# Editing a nanobody against an acyl carrier protein

The binder covers a surface of helices and loops on an acyl carrier protein from Hyphomicrobiales, where hydrophobic side chains mingle with acidic ones. The binder is a nanobody, a single antibody domain whose framework supports three variable loops, CDR1, CDR2 and CDR3. All structures and binding effects here are model predictions, not experimental findings.

Target: MSELQAAKAVLSRALFIPEAMIGDDADISAVKPMDSLAFESLVLEIERHLGVEFDVVRLIGVKSVRDLAAVLEKAG

Starting binder: QVKLEESGGGLVQAGGSLRLSCAASGRTFSILILGWFRQTPGKERELVAAIVPSLDRIHYADSVKGRFTISRDNAKSTVYLQMNSLKPEDTAVYYCAAYTSIGLSLYWGPGTQVTVSS

Numbering is sequential along each chain and follows no antibody scheme. Every edit is made to the binder, and each round is compared with the parent, the best design so far.

## Round 1: H59R

What would you expect if H59R were applied in CDR2?

Prediction: Expect roughly unchanged binding, so the parent stays. Histidine hydrogen-bonds to target D55 and rests against target V57. Arginine keeps both partners and forms a salt bridge with D55, while binder I33 picks up target V56. Either polar side chain seems to serve this acid.

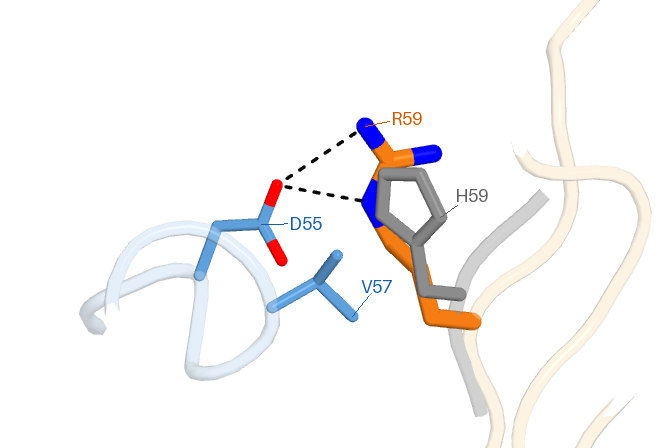
H59R beside target D55 and V57, with the old side chain gray, the new one orange and target residues blue. These views use one predicted model apiece and draw its polar contacts as dashes; only those that persist from model to model count as bonds in the text.

## Round 2: L32I, V52I and Y99R

Assess whether L32I, V52I and Y99R together damage predicted binding.

Prediction: They do; binding suffers badly, and the parent stays. In the parent, L32 in CDR1 meets target S36 and F39, and V52 in CDR2 meets target V56. Y99 in CDR3 lies against target I60 and hydrogen-bonds to the backbone of target L59. The variant cannot be placed reliably, and no single edit can be blamed.

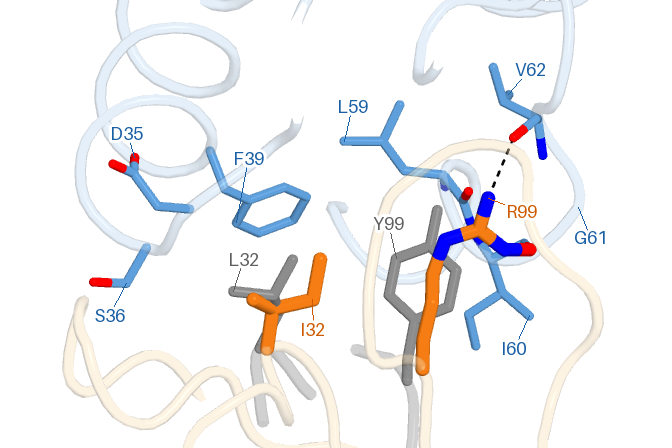
Y99R and L32I with target S36, F39, L59 and I60.

## Round 3: L32F and A50L

Claim: the variant with L32F and A50L is predicted to bind better than the parent. Agree or disagree?

Prediction: Disagree; it binds far worse and is dropped. F32 adds target M34 and D35 to leucine's contacts, and L50 in CDR2 presses against target V57, which alanine only grazes. However, binder H59 loses target D55 and V57, and binder R57 loses target E53. The added bulk may displace CDR2 despite gains elsewhere.

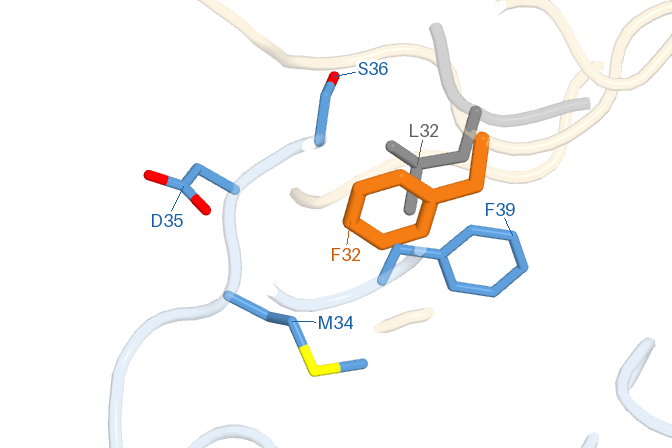
L32F with target M34, D35, S36 and F39.

## Round 4: A50S and G103V

I only have budget for variants that improve predicted binding. Does A50S with G103V qualify?

Prediction: It doesn't; binding falls steeply, and the parent stays. Serine, like alanine, only brushes target V57. In CDR3, G103 makes a backbone hydrogen bond with target V62, which valine loses. Binder I102 leaves target I28 and F39 and bonds to the backbone of target M34. The loop may need glycine's flexibility, though the edits are not separated.

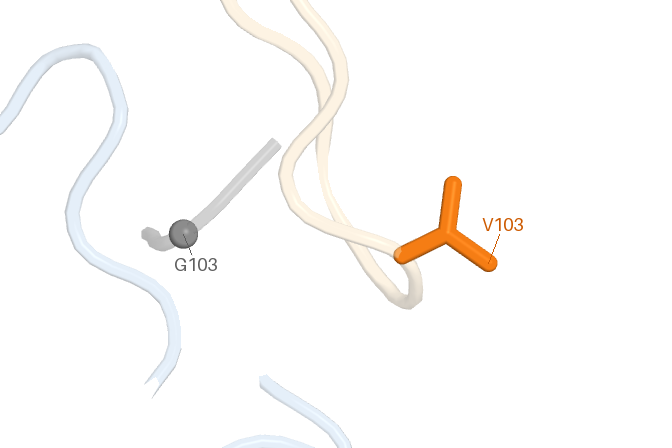
G103V, with the old binder laid onto the new pose and no target residue close enough to draw.

## Round 5: I58L and S105P

Statement: I58L with S105P would impair predicted recognition of the target. True?

Prediction: Not true; recognition would improve, and both edits carry forward. Position 58 in CDR2 has no lasting target contact either way. In CDR3, proline gives up serine's faint touch on target K63. Binder I33 gains target V56. Proline might steady the loop, but the contacts do not settle which edit helps.

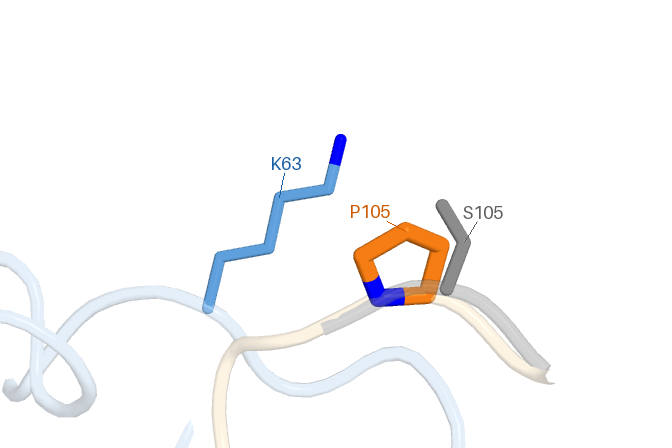
S105P near target K63.

## Round 6: L32W and R57H

What would you expect from applying L32W and R57H?

Prediction: Expect much weaker binding, so the parent stays. L32 lies against target F39, while R57 in CDR2 forms a salt bridge with target E47 and touches target E53. No dependable pose emerges for the variant. Tryptophan is much bulkier than leucine, and histidine is shorter than arginine and mostly neutral; either could matter.

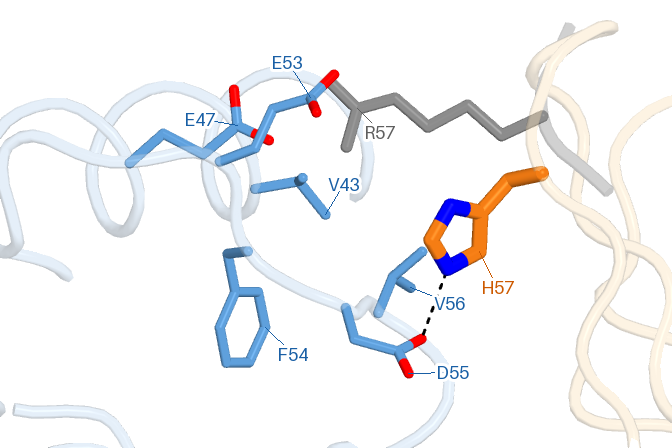
R57H with target V43, E47 and E53.

## Round 7: I33P

Assess whether I33P in CDR1 damages predicted binding.

Prediction: It does, severely, and the edit is dropped. Isoleucine spans target F39, V56 and I60, whereas the proline variant has no trustworthy placement. Proline probably cannot fill this hydrophobic patch and may also distort the backbone.

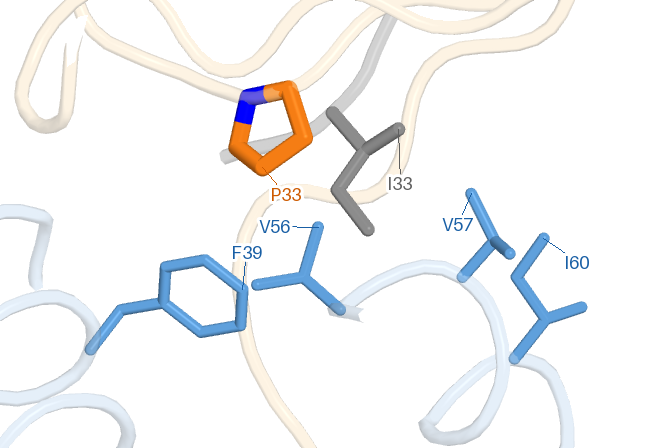
I33P with target F39, V56 and I60.

## Round 8: R57N

Claim: R57N gives a better predicted binder than the parent. Agree or disagree?

Prediction: Disagree; it binds far worse, and the parent stays. Asparagine loses both the salt bridge to target E47 and the contact with target E53. This lone edit suggests that the acidic patch calls for arginine's reach and positive charge.

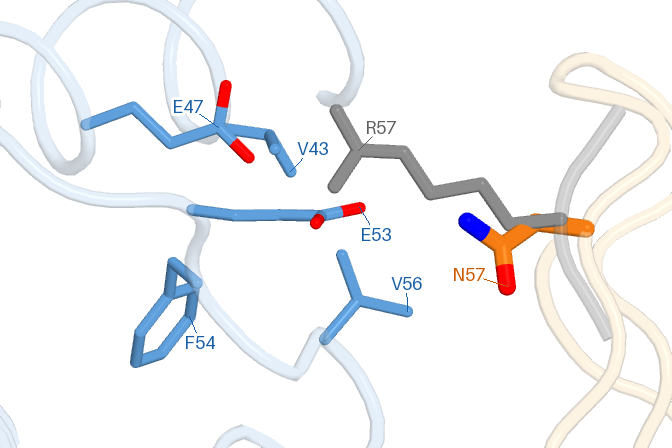
R57N with target E47 and E53.

## Round 9: V52I and I102V

With budget only for predicted improvements, does V52I with I102V qualify?

Prediction: It qualifies; binding goes up, and this becomes the parent. The larger I52 still meets target V56, and the smaller V102 still meets target I28, M34 and F39. Binder I33 loses target V56. These small size changes may refine the hydrophobic fit, but the contacts do not explain the gain.

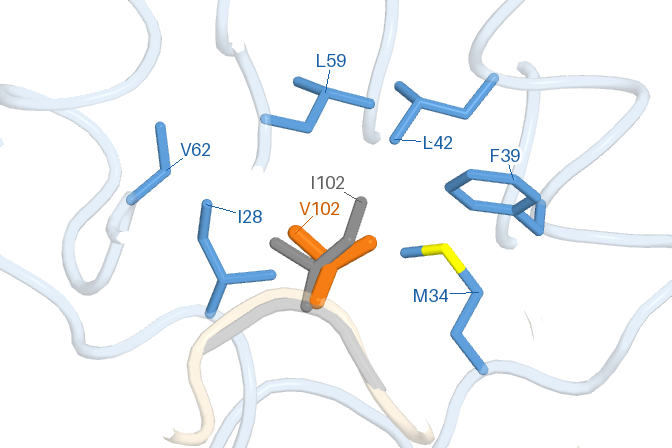
I102V with target I28, M34 and F39.

## Round 10: F29D, L34I and T100V

Statement: F29D, L34I and T100V together would impair predicted recognition. True?

Prediction: Not true; recognition would improve, and all three join the parent. Binder positions 29 and 34 in CDR1 hold no consistent target contact before or after. Position 100 in CDR3 only skims target M34 as either residue. The benefit may be indirect, through loop shape, and cannot be assigned to one edit.

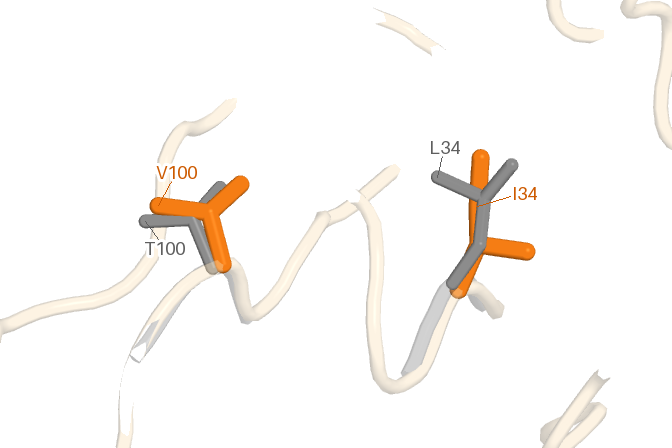
T100V and L34I, with no target residue close enough to draw.

## Round 11: L32Y

What would you expect if L32Y were applied alone?

Prediction: Expect weaker binding, so leucine stays. Tyrosine keeps target F39, trades target S36 for D35 and hydrogen-bonds to the backbone of target M34. Meanwhile binder I33 loses target F39. The ring may spoil its neighbor's fit, which would be consistent with the poor showing of the variants carrying F32 and W32.

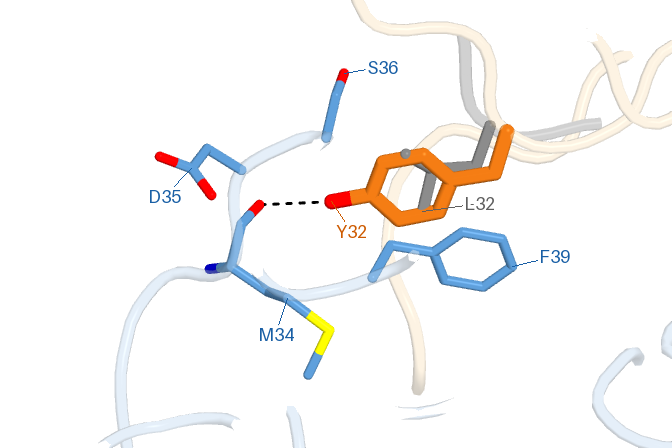
L32Y with target M34, D35, S36 and F39.

## Round 12: R57M and Y99F

Assess whether R57M with Y99F damages predicted binding.

Prediction: It does; binding suffers heavily, and neither edit is kept. Methionine loses target E47 and E53. Phenylalanine lacks tyrosine's hydrogen bond to target L59, but stays against target L59 and I60 and adds F39. Given round 8, the missing salt bridge is the likelier cause, and length without charge appears insufficient.

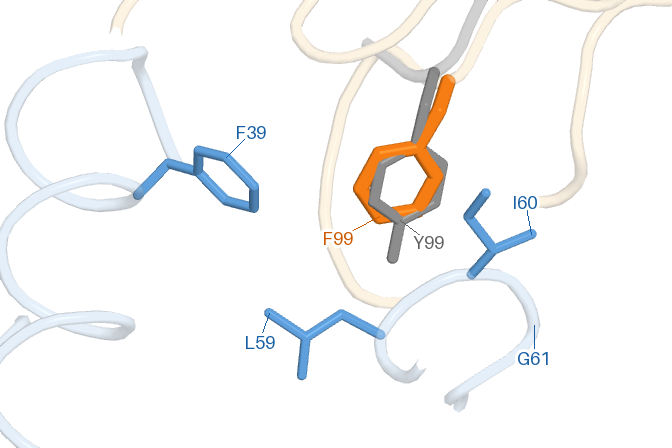
Y99F with target F39, L59 and I60.

## Round 13: I52L and R57I

Claim: I52L with R57I beats the parent in predicted binding. Agree or disagree?

Prediction: Disagree; it binds far worse and is discarded. The edits reshape the side chain meeting target V56 and remove the charge facing target E47, and the model finds no convincing pose. Losing arginine could account for this, so leucine's own effect remains unknown.

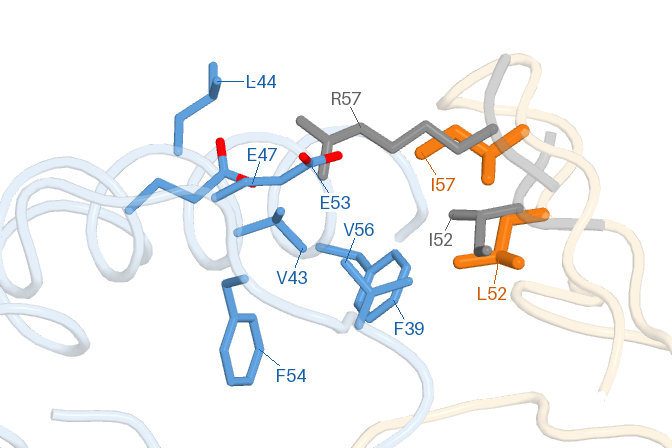
R57I and I52L with target E47, E53 and V56.

## Round 14: Y99R

My budget covers only predicted gains. Does Y99R alone qualify?

Prediction: It doesn't; binding drops sharply, and the parent stays. Tyrosine sits against target L59 and I60 and bonds to the L59 backbone, while the arginine variant cannot be positioned with confidence. A charge probably suits these hydrophobic surroundings poorly, which could also explain round 2.

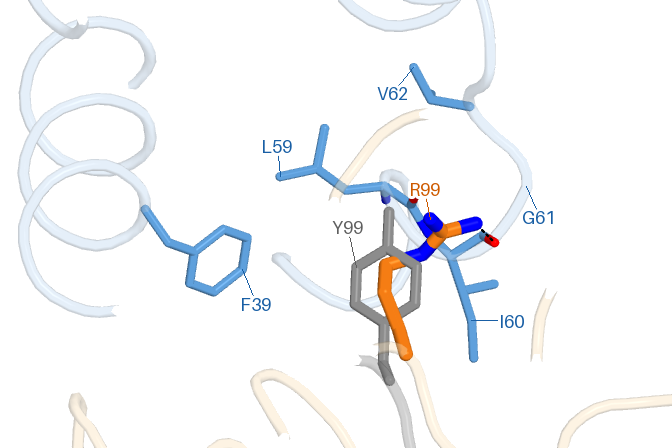
Y99R with target F39, L59 and I60.

## Round 15: I33T, Y99G and L104S

Statement: I33T, Y99G and L104S together would impair predicted recognition. True?

Prediction: True, recognition would be greatly impaired, and the parent stays. Binder I33 covers target F39 and I60, binder Y99 covers target L59 and I60, and L104 in CDR3 meets target S29. Shrinking all three leaves no credible pose. The loss of hydrophobic bulk is a plausible cause, though each edit's share is unclear.

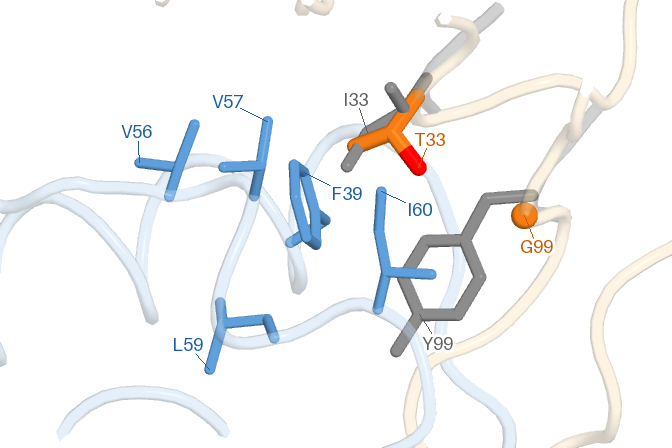
I33T and Y99G with target F39, L59 and I60.

## Round 16: Y99L

What would you expect from applying Y99L?

Prediction: Expect stronger binding, making this the new parent. Leucine gives up tyrosine's hydrogen bond and its contacts with target L59 and I60, holding no regular contact itself. Binder I52 gains target F39. A smaller hydrophobic side chain may let the neighbors settle closer, and the hydrogen bond appears dispensable.

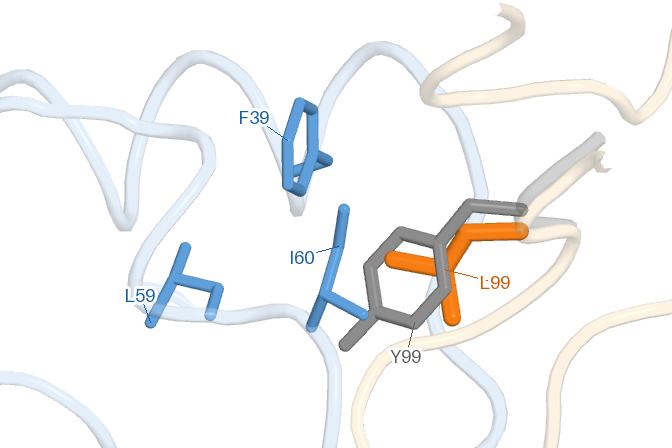
Y99L with target F39, L59 and I60.

## Round 17: I33A

Assess whether I33A damages predicted binding.

Prediction: It does; binding suffers greatly, so isoleucine stays. Alanine loses isoleucine's contacts with target F39, V56 and I60. Together with the proline and threonine variants, this suggests that the patch needs a sizeable hydrophobic side chain.

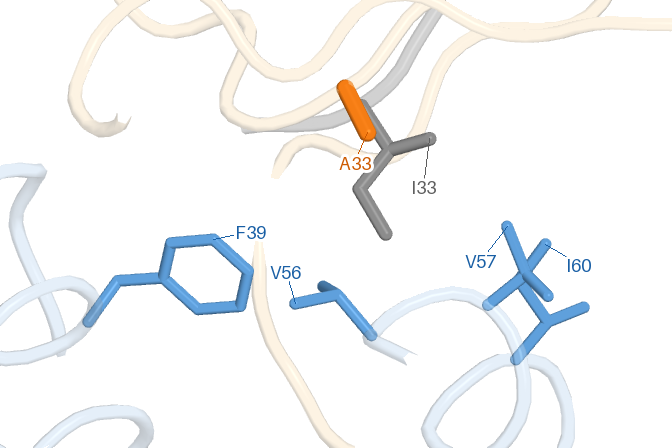
I33A with target F39, V56 and I60.

## Round 18: L99W

Claim: L99W gives a better predicted binder than the parent. Agree or disagree?

Prediction: Disagree; it binds worse, and leucine stays. Tryptophan reaches target F39, L59 and I60, which leucine does not, but binder I33 loses target V56. As with tyrosine, a large ring here may hinder the fit of nearby residues.

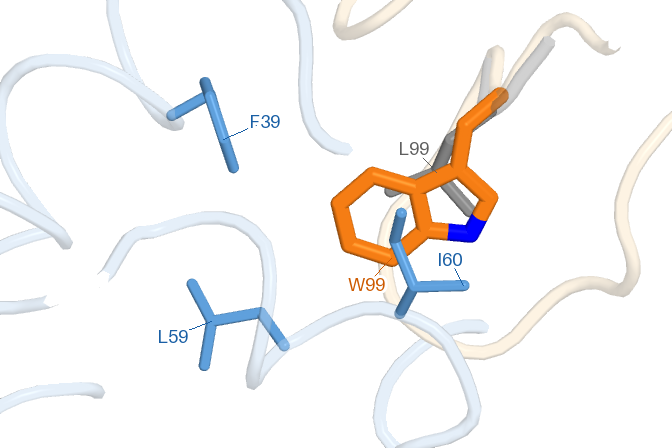
L99W with target F39, L59 and I60.

## What this target wants

The best design comes from round 16 and is predicted to bind far better than the start, with a confidently modelled interface. It carries F29D, L34I, V52I, I58L, Y99L, T100V, I102V and S105P.

Final binder: QVKLEESGGGLVQAGGSLRLSCAASGRTDSILIIGWFRQTPGKERELVAAIIPSLDRLHYADSVKGRFTISRDNAKSTVYLQMNSLKPEDTAVYYCAALVSVGLPLYWGPGTQVTVSS

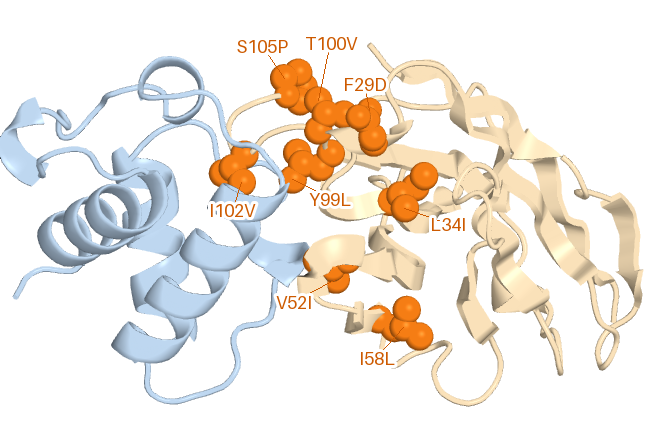
The whole final complex, with the target pale blue, the binder pale orange and side chains that differ from the start as orange spheres.

The predictions favor medium-sized aliphatic side chains around target F39. Binder I33 spans target F39, V56 and I60, flanked by binder L32, I52 and V102. Binder F37 and L106 also cover target I60, binder L47 meets target V57, and binder L55 meets target E40 and V43, although these four are never varied.

At the acidic edge, the predictions favor arginine at binder 57 to pair with target E47, and accept histidine or arginine at binder 59 opposite target D55. In CDR3, they favor leucine at 99 and, less certainly, glycine at 103 for its backbone bond to target V62.

On the binder, they argue against aromatic rings at 32, small side chains or proline at 33, neutral replacements at 57, and arginine or tryptophan at 99. Extra contacts from one side chain are no sure gain, especially when its neighbors lose theirs.